Antibody recognition of a DUF2972 protein

The target is a DUF2972 domain-containing protein from Campylobacterales: MDYIQRNNKHENDVLEIFKGDRELCREFKAMLDKELIHIKAHRPDIIASWKYYQEFERICAEEHGIN

The starting Fv, with heavy (HC) and light (LC) chains each numbered sequentially: VH: EVKLVESGGGLVQPGGSRKLSCAASGFTFSDYAMAWVRQAPGKGPEWVAFISNKGNIIYYADTVTGRFTISRENAKNTLYLEMSSLRSEDTAMYYCARRGGSGSSKFIKEYWGQGTSVTVSS VL: DVVMTQTPLSLPVSLGDQASISCRSSQSHVNFFGITLLHWYLQKPGQSPKLLIYKVSNRASGVPDRFSGSGSGTDFTLKISRVEAEDLGVYFCSQSNLFTATFGGGTKLEIK

Modelled complex:
Amino acid sequence: MDYIQRNNKHENDVLEIFKGDRELCREFKAMLDKELIHIKAHRPDIIASWKYYQEFERICAEEHGIN
Amino acid sequence: EVKLVESGGGLVQPGGSRKLSCAASGFTFSDYAMAWVRQAPGKGPEWVAFISNKGNIIYYADTVTGRFTISRENAKNTLYLEMSSLRSEDTAMYYCARRGGSGSSKFIKEYWGQGTSVTVSS
Amino acid sequence: DVVMTQTPLSLPVSLGDQASISCRSSQSHVNFFGITLLHWYLQKPGQSPKLLIYKVSNRASGVPDRFSGSGSGTDFTLKISRVEAEDLGVYFCSQSNLFTATFGGGTKLEIK
């Protein structure tokens, strides 16, 4: 798997869309959980340093109750 | 069924203006982000503009920034594109698109309307 | 800024042939989550593009199993195992995120 591309532009707008749409969060998190299994297992350092992913997970869990 | 019907196209002189409309039905319009996509003859589609479901997040392609304005009226199930300072390279079929989709994921499947043609020519 | 390059531009076939269409992106992943949101559309004459394959290899509802998508990284392929008359038209690949999409220039599938 190639390195995850990170893009700082538009990050707040993307997160704002997720804050306003619980169903989109649930669908995207389900997809991400499947797609990121290997990276989480073998490169947790990439996941830990990925600010947007961490904030997305926080929004899902804390603002929408999605875990 | 999801239906998107564009209108307002036609022939326009360079430097002119035009406002496109898209009437939406068959889904809860206010739950979906919307986009305009255009396709010049013989070319691939080009994304033009995005508007979030609430209308508070808007993005434009660099090729149209400053000249085009996307907007929506959720109470009327209608999406708009105001175009000004039109150029020959804006000649295209303009499609209204709903972002996302039914089933497993809203964000990975788009529905497109039938399109309305805009021709910019002297 | 992602650039999508399709080959060939035109693909003449006989009915019953296998067809293969290539799409190459300038970047291996396009969204900030690292997920490839690569799609294929078919545009028949006089119609808007219709979704055919989503997320690389998933067939949209009603799409026959003679269509298959594959690929990873920057290189993606659409295959049609046995071309039928209803398959003729222009095929586009697309790479998308939440806001925007980038499309290939198209591949016209036509009868020899």

All structures and binding outcomes here come from computation, not experiment.

1. The first design is HC Y59->D / LC F33->G. The tyrosine packs against and hydrogen-bonds to target H10 and D13, while the phenylalanine rests on target F28, L32 and W50. Predicted affinity falls, and no reliable pose emerges. Aspartate may repel target D13, and glycine leaves nothing to cover the hydrophobic patch.

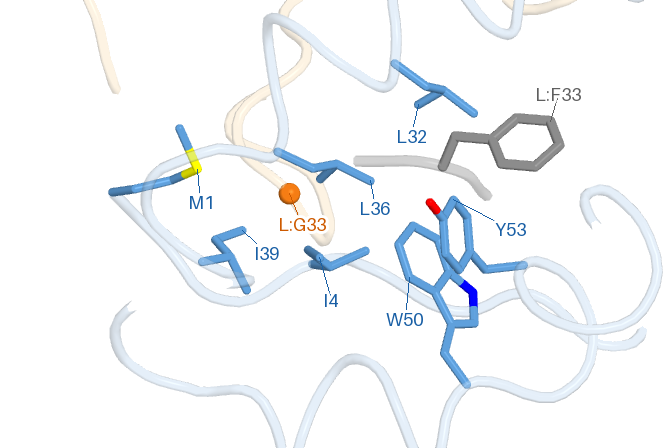
LC F33->G near target L32 and W50, with the old side chain gray, the new one orange and target residues blue, as in all close-ups. Here and below, any dashes link polar atoms that lie close in one sampled model; only those that persist from model to model count as bonds in the text.

2. HC R99->L / LC Q27->K / LC G34->A alters residues with no steady hold on the target. Predicted affinity rises sharply, and this becomes the working design. The new side chains make no steady contact either, but the pose shifts. In the third HC loop, the G103 backbone now hydrogen-bonds to target D21, S104 bonds to target E27, and K106 reaches target I17. HC Y59 gives up its bond to target H10. The benefit is probably indirect, through loop shape, and cannot be assigned to one change.

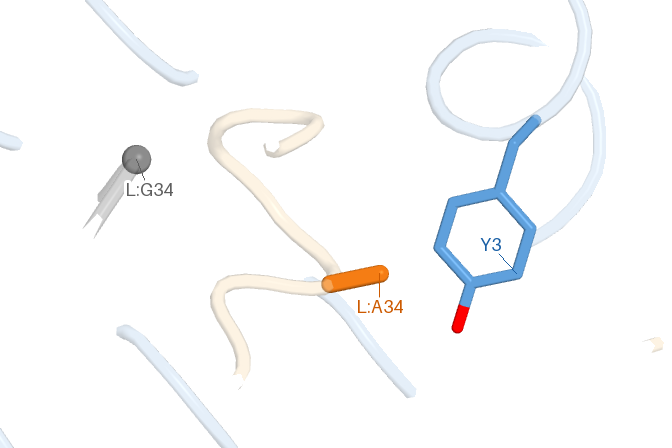
LC G34->A beside target Y3.

3. Next comes HC S102->F / K106->R / F107->N. S102 grazes target D21, K106 forms a salt bridge with it and lies against target I17, and F107 meets target F28. The design comes out far behind in the prediction. In a shifted pose, HC F102 reaches target L24 and F28, but R106 and N107 hold nothing steadily, and the loop's hydrogen bonds to target D21 and E27 vanish. New hydrophobic contact apparently cannot make up for these losses.

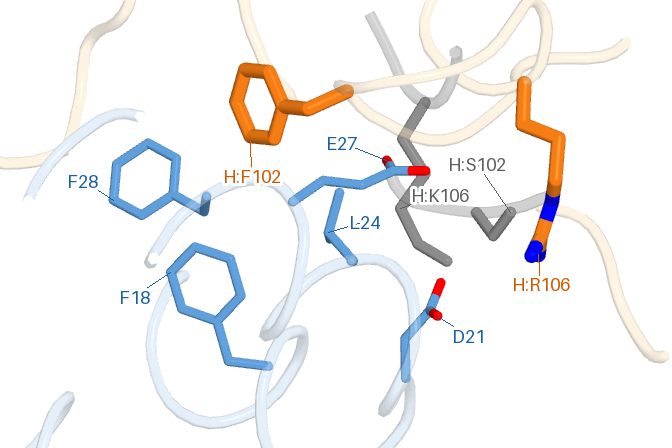
HC K106->R and S102->F with target D21, L24, E27 and F28.

4. HC Y59->W / LC F33->Y / LC F99->D replaces aromatic residues. HC Y59 still bonds to target D13, LC F33 now touches target E11 and Y52, and LC F99 covers target H10, D13, V14 and I17. Predicted affinity falls steeply, with the pose left uncertain. One plausible cause is the carboxylate at LC 99, facing an acid and nonpolar side chains.

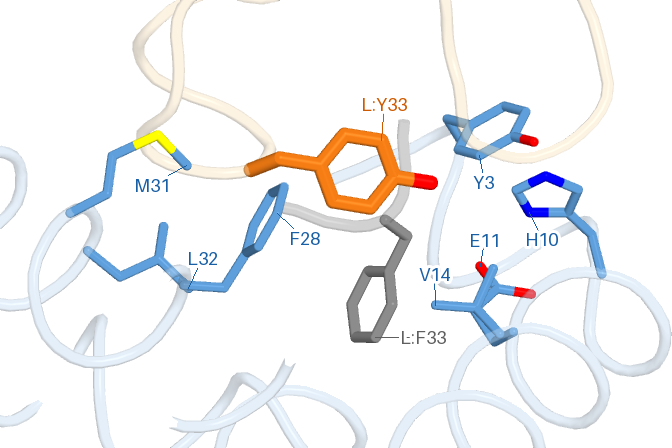
LC F33->Y overlaid on the earlier pose, near target E11, V14 and F28.

5. In HC G103->S / LC L98->F, the glycine is the one bonded to target D21, and the leucine nestles against target V14, I17 and F18. A large drop in predicted affinity follows. HC S103 lies against target E23 and L24 instead, and HC S104 lets go of target E27. LC F98 trades target I17 for F28. A side chain at HC 103 may distort the loop's bonding geometry.

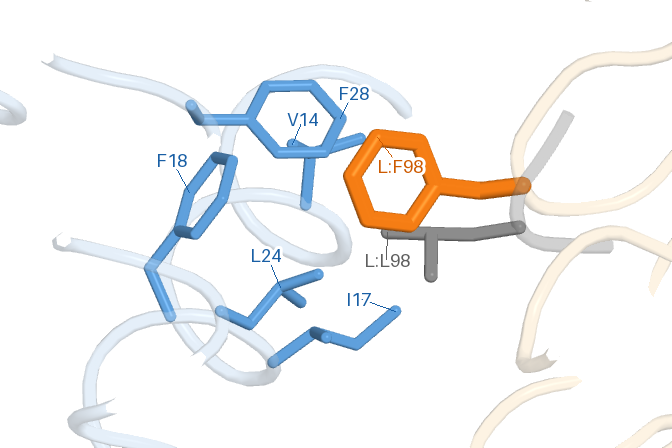
LC L98->F among target V14, I17, F18 and F28.

6. HC G103->L / LC I35->V pairs the same glycine with an isoleucine seated on target F28, M31 and L32. The prediction puts this design far behind and offers no dependable pose. Leucine could crowd the loop, while the shorter valine could loosen the hydrophobic packing.

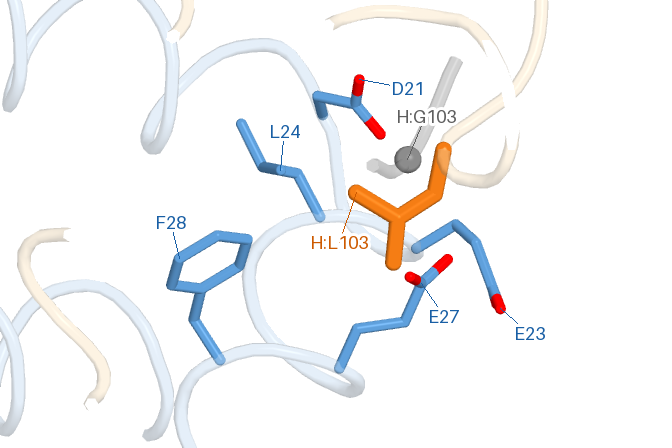
HC G103->L overlaid on the earlier pose, near target D21, E23 and L24.

7. HC Y59->N / LC N31->G changes the tyrosine on target H10 and D13 and an asparagine that brushes target Y3. Predicted affinity falls considerably. HC N59 hydrogen-bonds to both H10 and D13 of the target but no longer packs on D13, and LC G31 has no lasting contact. Hydrogen bonds alone may not replace the ring's surface, though glycine could also loosen the first LC loop.

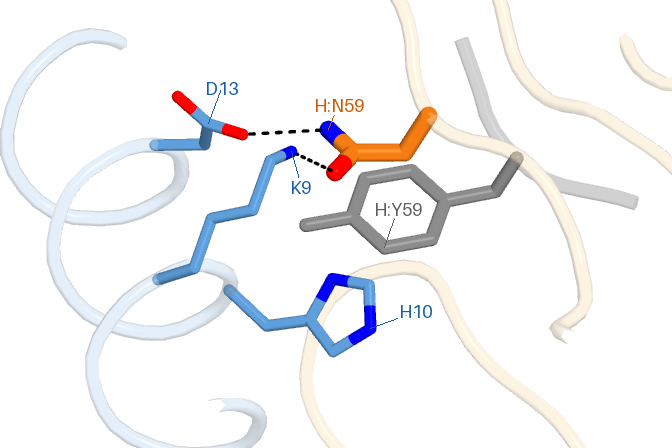
HC Y59->N with target K9, H10 and D13.

8. HC Y59->Q / G103->E / S104->Y replaces the hydrogen-bond partners of target D13, D21 and E27, respectively. The design comes out far behind in the prediction, and its placement is unresolved. Glutamate would bring negative charge to an acidic patch, and tyrosine may be too long to reproduce serine's bonds.

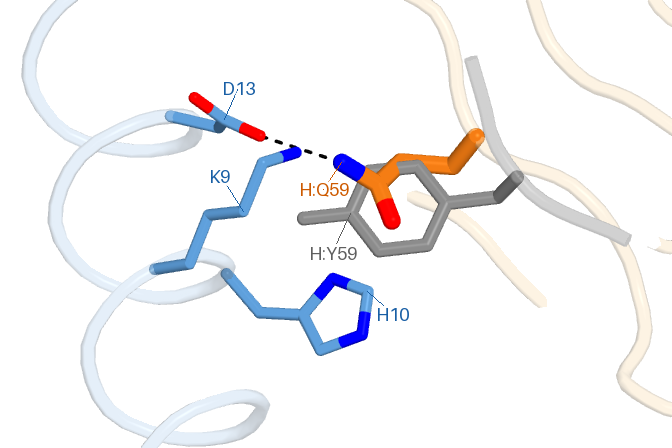
HC Y59->Q beside target K9, H10 and D13.

9. This design is HC S102->K / HC F107->Y / LC I35->Y. The serine skims target D21, and both hydrophobic residues touch target F28, with LC I35 also on target M31 and L32. Predicted affinity falls a long way. The pose moves, and HC K102 finds no steady partner. HC Y107 meets target L24, and LC Y35 meets target M31 and E35. Both tyrosines thus leave target F28, which may suit wholly nonpolar partners better.

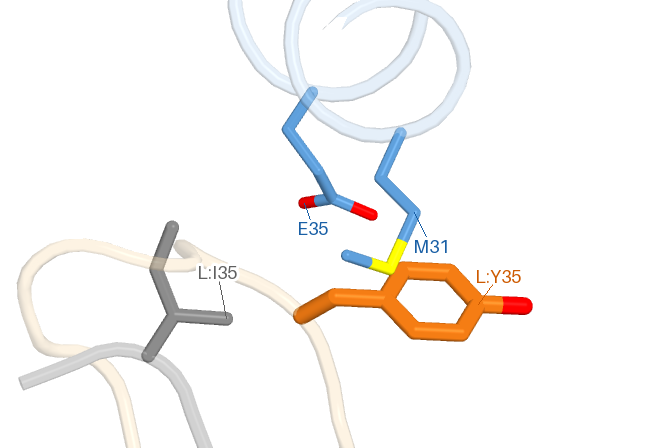
LC I35->Y with target M31 and E35.

10. HC G101->S / S102->G swaps neighbors that only lightly touch target D21. The prediction places it far behind. HC S101 has no steady contact, and G102 still grazes the aspartate. Elsewhere, HC K106 leaves target I17 and LC I35 leaves target F28, while HC Y59 gains bonds to the target backbone. Local contacts explain little, so moving the flexible glycine may alter the loop's shape.

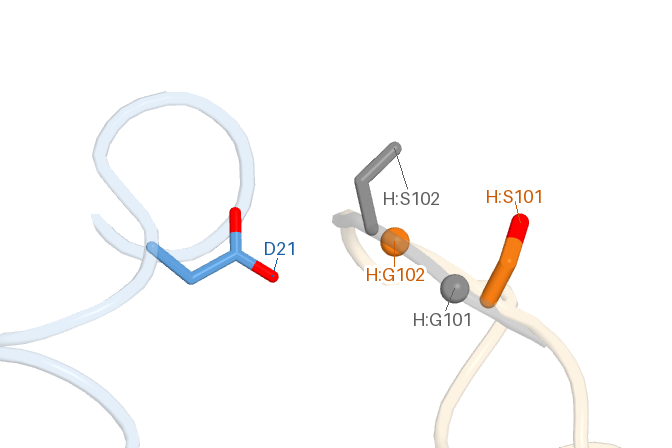
HC G101->S and S102->G near target D21.

11. HC G103->T / S104->D changes the pair bonded to target D21 and E27. Predicted affinity drops heavily, and no pose is trustworthy. Branched threonine may strain a backbone suited to glycine, and aspartate would replace a hydrogen-bond donor with a charge that repels target E27.

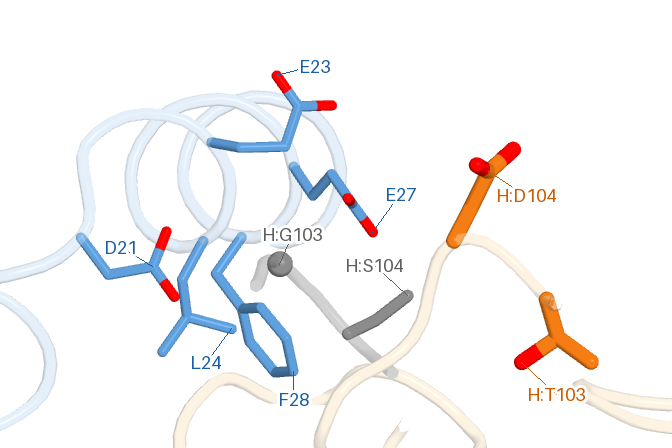
HC G103->T and S104->D overlaid on the earlier pose, near target D21 and E27.

12. HC Y59->P / LC F32->W takes the tyrosine off target H10 and D13 and enlarges a ring lying on target L32, Y53 and F56. This design comes out far behind in the prediction. In a new pose, LC W32 touches target R6, F18, W50 and F56 and bonds backbone to backbone with target Q5. HC P59 keeps only target H10, and HC G103 loses target D21. The tryptophan's broad contact seems not to offset these losses.

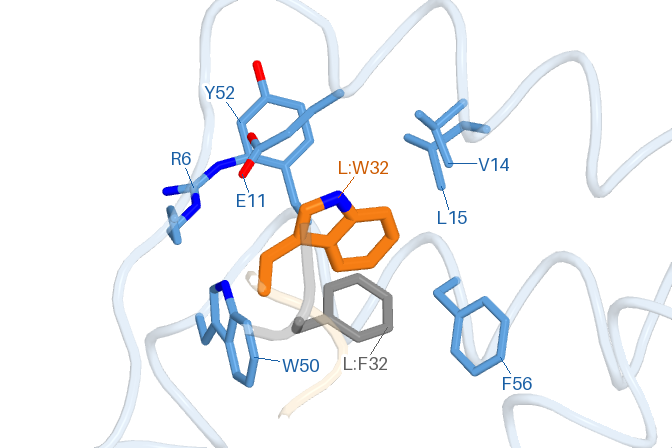
LC F32->W among target R6, W50, Y52 and F56.

13. HC K106->D / LC F99->Y alters the salt bridge to target D21 and the ring spanning target H10, D13, V14 and I17. Predicted affinity falls sharply, without a settled pose. Charge reversal opposite target D21 is the likelier cause, although the added hydroxyl is not tested alone.

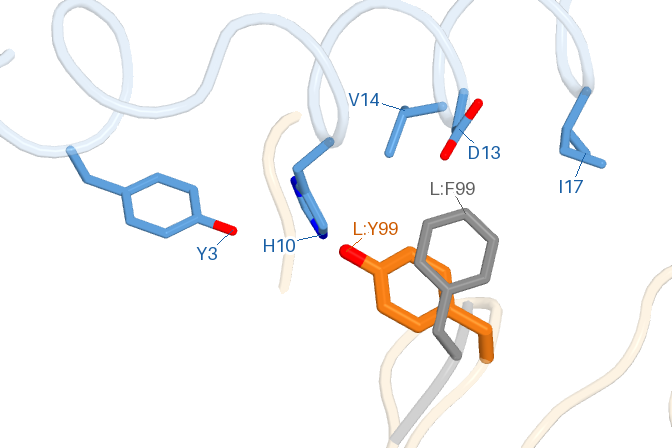
LC F99->Y overlaid on the earlier pose, near target H10, D13, V14 and I17.

14. HC Y59->I / LC N31->S / LC F32->V revisits the tyrosine on target H10 and D13, the asparagine near target Y3, and the ring on target L32, Y53 and F56. The loss in predicted affinity is large. The pose shifts: HC I59 touches only target H10, LC S31 makes no steady contact, and LC V32 lies on target W50 and Y52. Isoleucine's side chain cannot bond to target D13, and valine probably fills the aromatic patch less well.

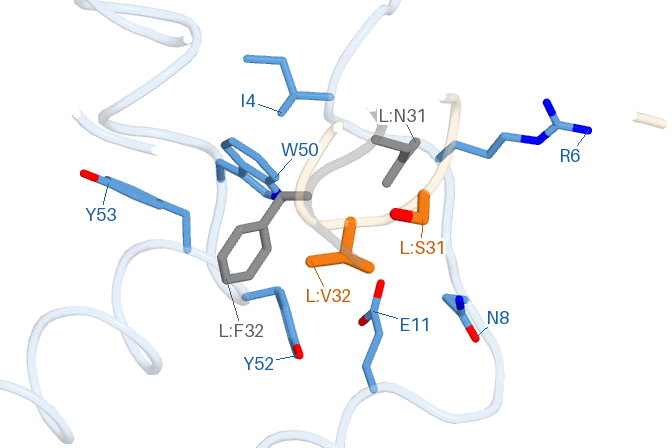
LC F32->V and N31->S near target W50, Y52 and Y53.

15. HC F107->M / K109->L changes the ring on target F28 and a lysine without steady target contact. Predicted affinity rises, making this the working design. HC M107 stays on target F28, unlike the earlier asparagine and tyrosine, while L109 remains out of steady contact. HC K106 leaves target I17, and LC F33 leaves target E11. Flexible, nonpolar methionine may fit better, or leucine may support the loop, but the contacts do not settle which.

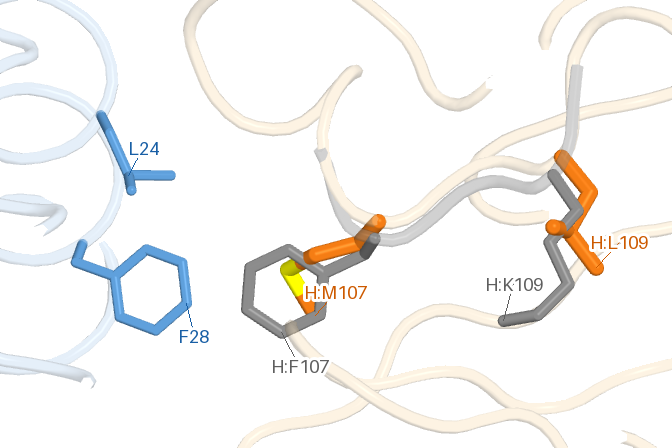
HC F107->M and K109->L with target L24 and F28.

16. HC Y59->W / LC F33->L replaces the tyrosine on target H10 and D13 and a ring now lying on target V14, F18 and Y52. The design comes out far behind in the prediction, with no credible pose. Tryptophan lacks the tyrosine hydroxyl and leucine lacks an aromatic face, so either could be responsible.

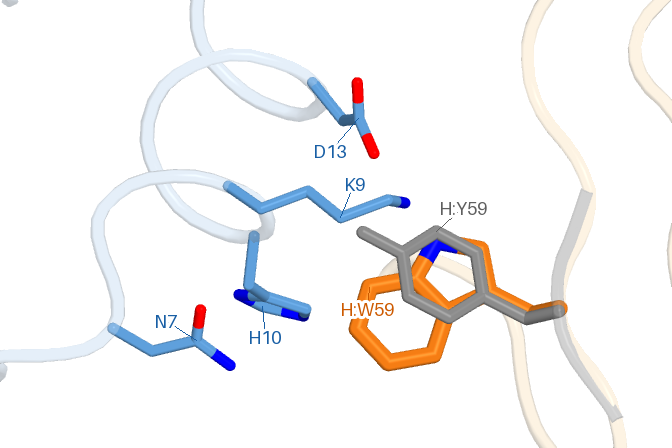
HC Y59->W overlaid on the earlier pose, near target H10 and D13.

Design 15 is the best overall, far ahead of the start in predicted affinity, with moderate confidence in its modelled interface. It carries HC R99->L / F107->M / K109->L and LC Q27->K / G34->A: VH: EVKLVESGGGLVQPGGSRKLSCAASGFTFSDYAMAWVRQAPGKGPEWVAFISNKGNIIYYADTVTGRFTISRENAKNTLYLEMSSLRSEDTAMYYCARLGGSGSSKMILEYWGQGTSVTVSS VL: DVVMTQTPLSLPVSLGDQASISCRSSKSHVNFFAITLLHWYLQKPGQSPKLLIYKVSNRASGVPDRFSGSGSGTDFTLKISRVEAEDLGVYFCSQSNLFTATFGGGTKLEIK

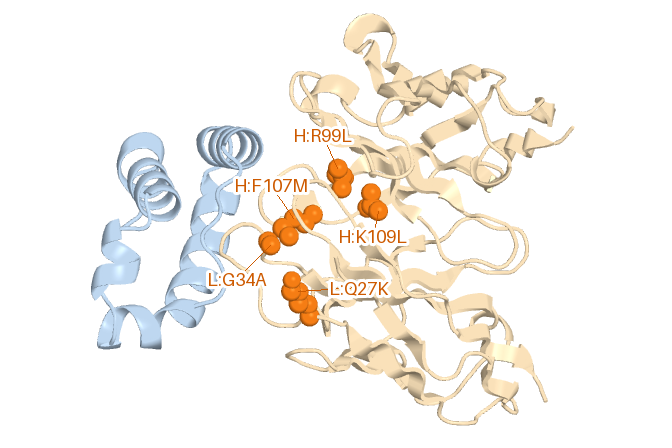
The final complex, target pale blue and binder pale orange, with side chains that differ from the start as orange spheres.

The predictions favor hydrophobic cover of this target's helices, joined to polar contacts with its acidic residues. Aromatic LC F32 and F33 cover the region around target F18, W50, Y52 and F56. Nonpolar LC I35 and HC M107 meet target F28, while LC L98 and F99 cover target V14. Among the acids, target D13 pairs with HC Y59, D21 with the HC G103 backbone and HC K106, and E27 with HC S104 and LC K55.

The predictions disfavor acidic side chains facing these acids, polar replacements beside target F28, and any tested substitute for HC Y59 or G103. Because changes always come in groups, these preferences are inferences. Both predicted gains include changes to loop residues without steady target contact, so the positions supporting the interface also deserve attention.